Designing a minibinder against a bacterial DUF1840 domain-containing protein

Target sequence: MLVTFKTDSYADITMFGEDALTMLKMMGHSETVPGAILAADVPQALHWLTTALNIQKEISPPVENKDEDTNEPVVSMINRGLPLIELLTAAAKAGCNVMWE

Starting binder sequence: MRFFLIFKFGNYVLKKIDDNGRETLLPLPAKTLKEARIQFIKYARELAKGKKNVELYQNLYYEN

Predicted structure:
Amino acid sequence: MLVTFKTDSYADITMFGEDALTMLKMMGHSETVPGAILAADVPQALHWLTTALNIQKEISPPVENKDEDTNEPVVSMINRGLPLIELLTAAAKAGCNVMWE
Amino acid sequence: MRFFLIFKFGNYVLKKIDDNGRETLLPLPAKTLKEARIQFIKYARELAKGKKNVELYQNLYYEN
């Protein structure tokens, strides 16, 4: 299950569906696919995503083994979120809408 | 369409370039190049299913 984020000002970013839903939640959006945010809302979504990932980085316990309830430690999630942060940054700068499907 | 294995954002990444030049990036969960090549081939095949003129470039390229 793959979800692709798109905007006119950056490359498409494809990620696994579970990761994509987590990102949408951190962006302050409902966890729905497909969906979109207007250009005016992109800076807020970028801010909330970045803030949430930084908080998780500071709070994350060390993980020697995978959590049986999740596929990924929170620290790994920060690395996976970097491409989406780049897309949102470019969209905010260019004043472009963002959609995913 | 063309698929490239790159390293970017501290991750191994599958980059797809379609015939119009549109780029798609899929960060891979691989921690080693060996794993990344296996995952790259797997997902490139899935993304290219039913397409013609598919090229896979497994040589690692570093991008900022």
């Amino acid at each position: 299950m793959l979800v692709t984020f798109k905007t006119d000002s950056y490359a498409d970013i494809t990620m696994f569906g579970e990761d994509a839903l987590t990102m949408l939640k951190m962006m302050g959006h409902s966890e729905t696919v497909p969906g979109a945010i207007l250009a005016a809302d992109v800076p807020q979504a970028l801010h909330w995503l970045t803030t949430a990932l930084n908080i998780q980085k500071e709070i994350s316990p060390p993980v020697e083994n995978k959590d049986e309830d999740t596929n990924e430690p929170v620290v790994s999630m920060i690395n996976r979120g970097l491409p989406l942060i780049e897309l949102l940054t470019a969209a905010a700068k260019a004043g472009c809408n963002v959609m995913w499907e | 369409m063309r698929f490239f294995l790159i390293f970017k954002f501290g991750n191994y990444v599958l980059k797809k370039i379609d015939d119009n030049g549109r780029e798609t990036l899929l960060p891979l969960p691989a921690k080693t190049l060996k794993e990344a090549r296996i995952q790259f081939i797997k997902y490139a095949r899935e993304l290219a299913k039913g397409k013609k003129n598919v090229e896979l470039y497994q040589n690692l390229y570093y991008e900022n």

Every structure and every effect on binding described here was computed, and none was measured in an experiment.

1. The binder change P29Y left predicted affinity about the same, so the starting design remained the parent sequence. The proline, in a loop, had rested against target F16. Tyrosine kept that contact, reached target D19 and R80, and hydrogen-bonded to D19, while binder L26 also met F16. Why these additions brought no benefit was unclear.

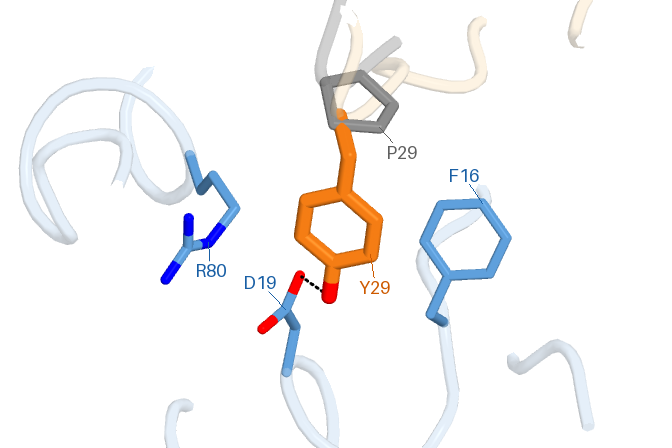
P29Y is shown with the old side chain in gray, the new one in orange, and target F16, D19 and R80 in blue. Here and below, any dashes link polar atoms that lie close in one sampled model; the text counts only contacts that most of the models share.

2. With L25K and L26Q in the binder's third strand, predicted affinity decreased sharply. L25 had packed against target A11 and I13 and paired its backbone with target D12 and T14, while L26 lay against T14. The design could not be placed reliably on the target. Two polar side chains probably suited this strand pairing poorly, though their effects could not be separated.

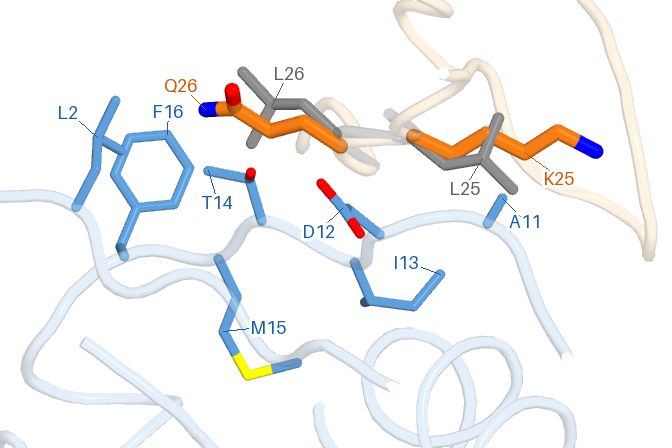
The L25K, L26Q design is laid onto the parent's pose, beside target L2 and A11 through F16.

3. The design carrying F9W and E23I outperformed the parent sequence in silico and replaced it. In its loop, W9 kept phenylalanine's packing against target L82, P83 and E86 and added a hydrogen bond to E86, which an indole NH can donate. On the third strand, I23 retained backbone pairing with target D12, gained contact with target A11, and removed a negative charge near that aspartate. Either change may have helped, despite the loss of a hydrogen bond from binder N11 to the target's N79 backbone.

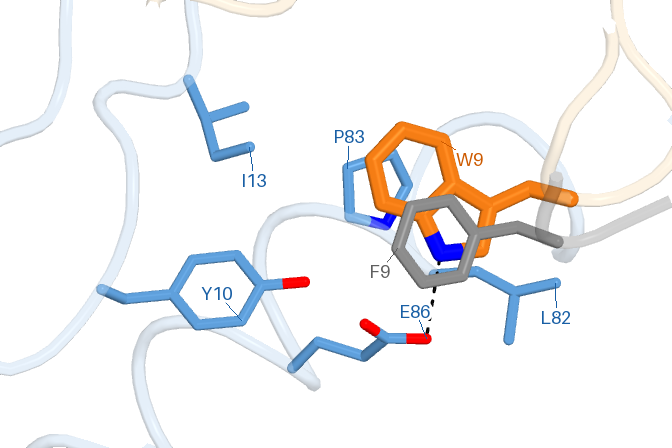
F9W is shown with target Y10, I13, L82, P83 and E86.

4. Combining W9Q with L26V caused a large decrease in predicted affinity. Glutamine still hydrogen-bonded to target E86 but packed only against L82, and valine kept target T14 while losing F16. The binder shifted, its K8 forming a salt bridge with E86 and its N11 engaging target N79. These new contacts apparently could not replace the lost nonpolar packing.

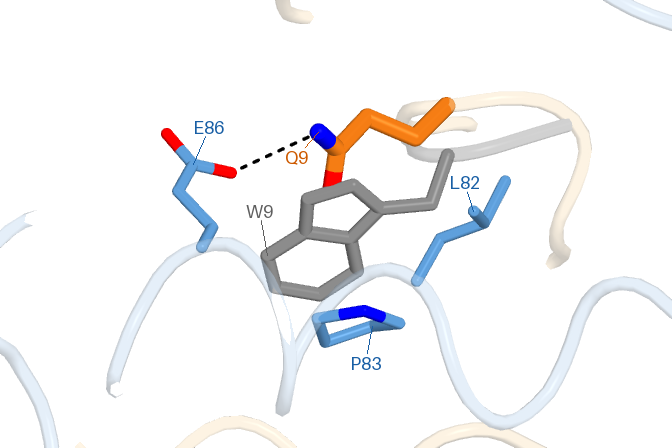
W9Q is shown near target L82, P83 and E86, with the old binder laid onto the new pose.

5. W9I alone underperformed the parent sequence in silico. Isoleucine still touched target L82 and E86 but gave up P83 and the hydrogen bond to E86. The pose moved, bringing new contacts with target P73 and N79. Hydrophobicity alone thus seemed insufficient at binder position 9, where tryptophan offered both a broad ring and a hydrogen-bond donor.

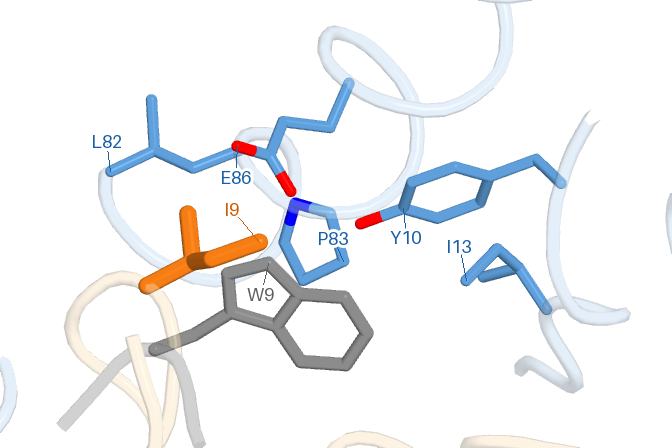
W9I appears beside target Y10, I13, L82, P83 and E86.

6. Predicted affinity decreased with R22K and P27K, both on the binder's third strand. K22 preserved the salt bridge to target D12 but lost arginine's hydrogen bonds to the backbone of target T7 and Y10, plausibly because an amine cannot span as many acceptors as a guanidinium group. P27 had sat against target P83, whereas K27 only grazed T14, F16 and R80. Either loss could have been responsible.

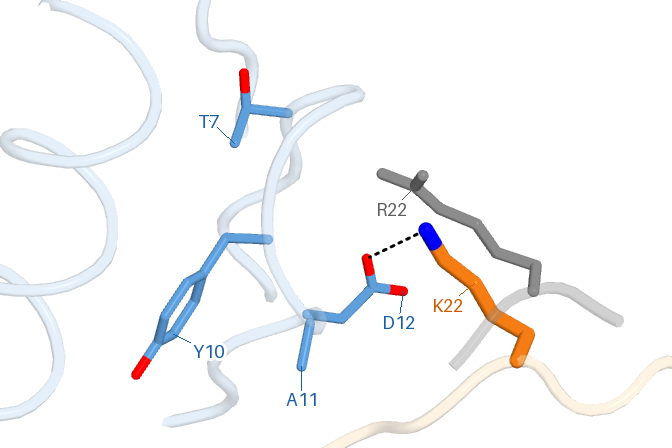
R22K is drawn with target T7, Y10, A11 and D12.

7. The K8A and W9Y design underperformed by a wide margin in silico. K8, on the binder's first strand, had only brushed target E86, and alanine made no lasting contact. Y9 kept target L82 and P83 but left E86 and hydrogen-bonded to target Y10, while binder N11 regained its bond to target N79. Withdrawing both residues from E86 may have accounted for the decrease.

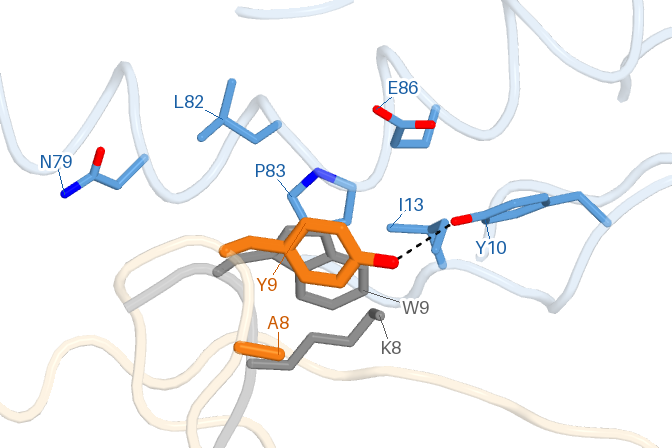
W9Y and K8A are shown with target Y10, I13, N79, L82, P83 and E86.

8. L25H together with L26V greatly decreased predicted affinity. Histidine maintained backbone pairing with target D12 and T14 but lost leucine's packing against A11 and I13, and valine again fell short of target F16. The shifted binder gained some contacts elsewhere, but its R22 released the backbone of target T7 and Y10. The strand seemed to need side-chain packing as well as backbone hydrogen bonds.

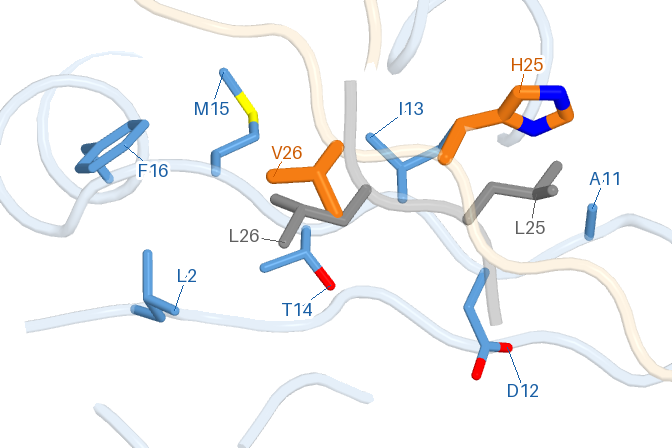
L25H and L26V appear alongside target L2 and A11 through F16.

9. R22Y underperformed the parent sequence in silico. Arginine had bridged to target D12 and hydrogen-bonded to the target backbone at T7 and Y10, whereas tyrosine found no stable partner. This single change suggested that the carboxylate and backbone oxygens there favored a long, positively charged donor.

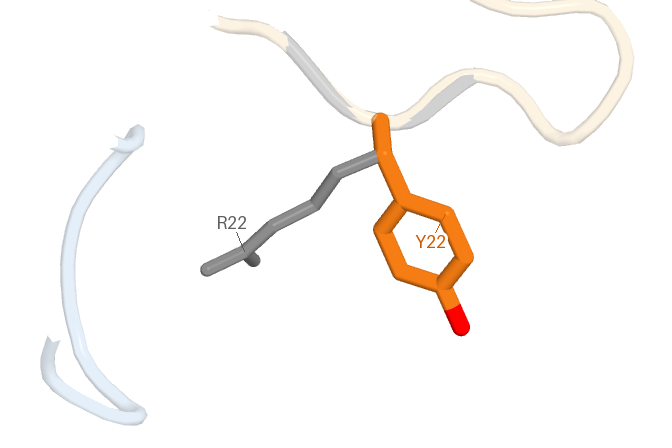
R22Y is shown with the old binder laid onto the new pose and no target residue near enough to draw.

10. P29Y, now made alongside the inherited F9W and E23I, increased predicted affinity, and this design became the parent sequence. As in design 1, tyrosine extended proline's contact with target F16 to D19 and R80 and hydrogen-bonded to D19. This time binder F7 also met target P73 and V75, and binder G10 paired its backbone with target S76. The value of the tyrosine therefore appeared to depend on the surrounding sequence.

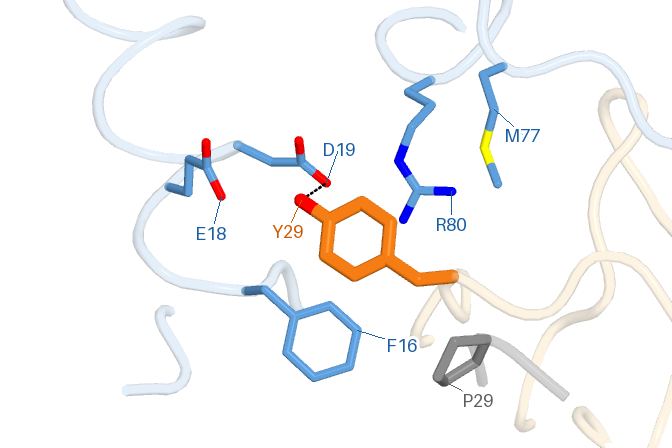
P29Y is drawn with target F16, E18, D19, M77 and R80.

11. L26F performed on a par with the parent sequence in silico and was not kept. Phenylalanine covered the same target residues as leucine, namely L2, T14, M15 and F16, suggesting room for either large nonpolar side chain. Elsewhere, the new contacts of binder F7 and G10 disappeared, while contacts with target N79 and A11 formed.

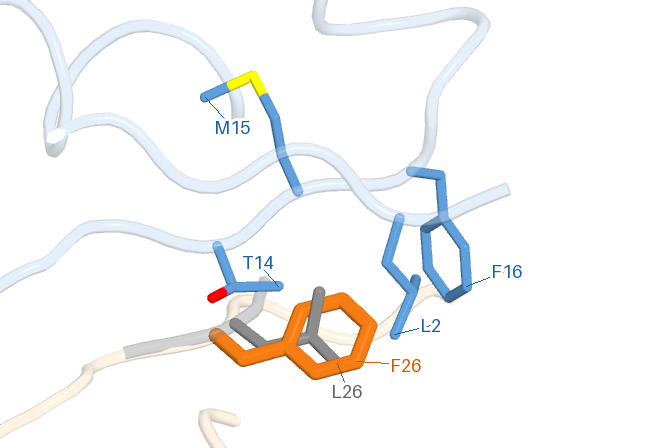
L26F is shown against target L2, T14, M15 and F16.

12. Pairing R22E with Y62I decreased predicted affinity. Glutamate lost all of arginine's interactions with target T7, Y10 and D12, and D12 may have repelled it. On the binder's fifth strand, isoleucine lost the contact that the Y62 ring had made with target P73. A new hydrogen bond from binder N11 to target R80 did not compensate, and the separate cost of Y62I remained unknown.

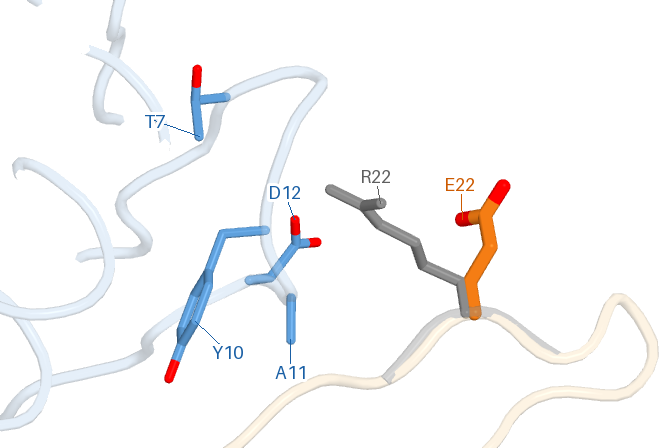
R22E appears with target T7, Y10, A11 and D12.

13. K8R and Y12F made little difference to predicted affinity, and the parent sequence stayed. Arginine turned lysine's glancing contact with target E86 into a salt bridge, while F12, on the binder's second strand, lost tyrosine's hold on target P73 and V75. Binder F7 and G10 also lost contacts as N11 engaged target N79 and R80. The gains and losses may have cancelled.

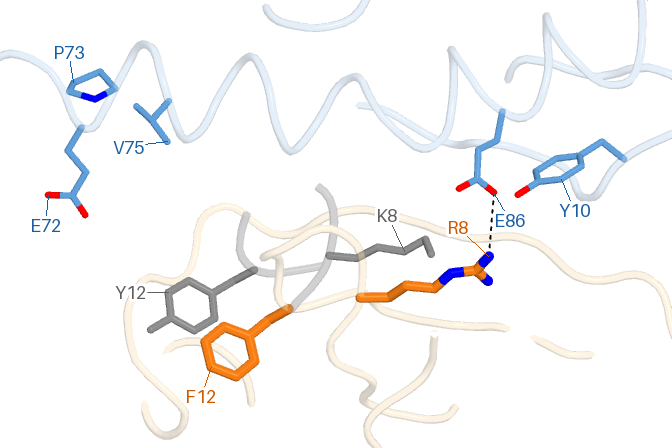
Y12F and K8R are drawn with target Y10, E72, P73, V75 and E86.

14. With L25Y and Q39E, predicted affinity increased greatly, giving a new parent sequence. Y25 kept leucine's backbone pairing with target D12 and T14 and its packing against I13, and also reached target A11, which leucine no longer touched in the parent. Position 39, in the binder's first helix, had no persistent target contact before or after. Fuller coverage by the aromatic ring was a plausible explanation, but an indirect effect of Q39E could not be excluded.

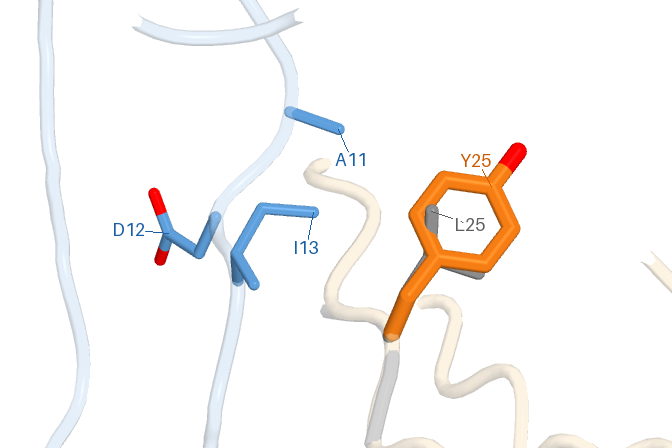
L25Y is shown beside target A11, D12 and I13.

15. The design with L26S and Y29K heavily underperformed in silico. Leucine had covered target T14, M15 and F16, whereas serine only skimmed T14. Lysine still lay against F16 but lost tyrosine's contacts with target D19 and R80, including the hydrogen bond. Binder backbone bonds to target E72, S76 and R80 also vanished, despite gains at N79 and L2. Thinner packing around F16 probably contributed.

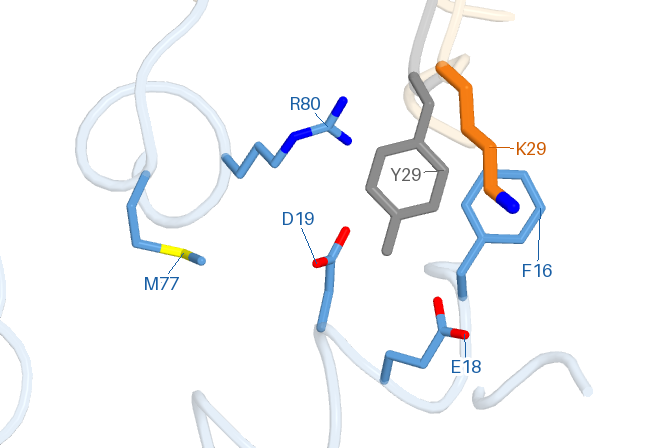
Y29K appears with target F16, E18, D19, M77 and R80.

16. T24S left predicted affinity essentially unchanged and was not carried forward. Both side chains lay against target D12 from the binder's third strand, so threonine's extra methyl group appeared to contribute little.

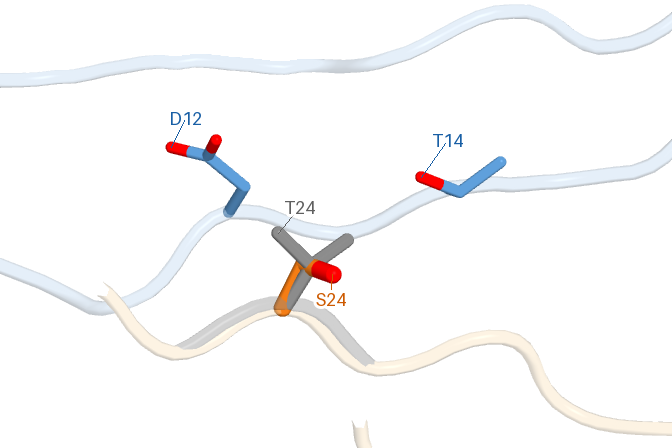
T24S is drawn with target D12 and T14.

17. P27Y produced a steep decrease in predicted affinity. Proline's backbone had hydrogen-bonded to target R80. Tyrosine packed against target I78, R80 and P83, but that bond was lost, as was the one from neighboring binder L28 to R80. Proline's rigidity may have held the backbone in a shape that mattered more than added packing.

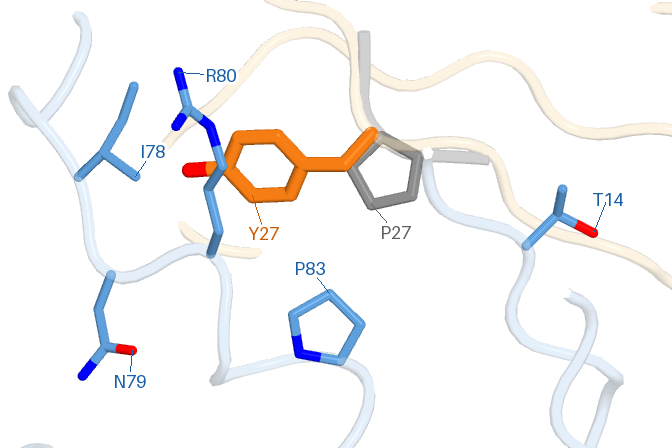
P27Y is shown with target T14, I78, N79, R80 and P83.

Design 14 was the best overall, carrying F9W, E23I, L25Y, P29Y and Q39E. It far outperformed the starting design in silico, and its interface was predicted with confidence.

Final binder sequence: MRFFLIFKWGNYVLKKIDDNGRITYLPLYAKTLKEARIEFIKYARELAKGKKNVELYQNLYYEN

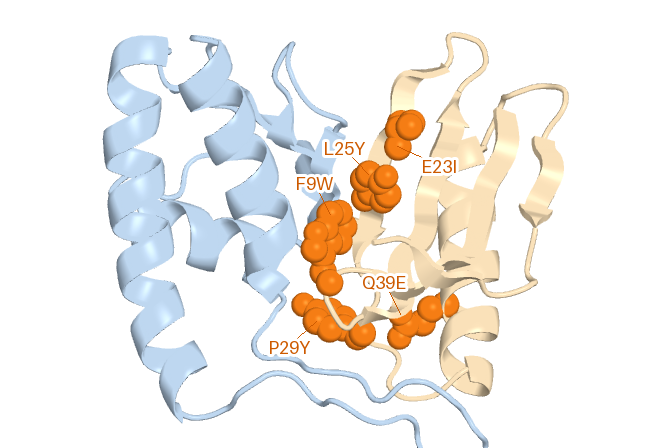
The whole final complex is shown with the target in pale blue, the binder in pale orange, and side chains that differ from the start as orange spheres.

The predictions favored a binder strand that paired with target D12 and T14 through positions 23 and 25 and carried substantial nonpolar surface. That meant isoleucine at 23 and tyrosine at 25 over target A11 and I13, although neither was tested alone, and leucine or phenylalanine at 26 across target T14 to F16. Position 24 accepted threonine or serine. At one end of this stretch, arginine was preferred at 22 for target D12 and the nearby backbone. At the other, proline at 27 supported backbone bonds to target R80, and tyrosine at 29 reached target F16, D19 and R80, helping only once W9 and I23 were present. Tryptophan at binder position 9 best suited target L82, P83 and E86, while the binder's aromatic F7, Y12 and Y62 gathered around target P73, with their individual importance unresolved.

The predictions argued against replacing binder W9, R22 or P27 and, from paired changes only, against lysine or histidine at 25, small or polar side chains at 26, and lysine at 29. They also disfavored extra side-chain packing that came at the expense of the backbone hydrogen bonds to target R80.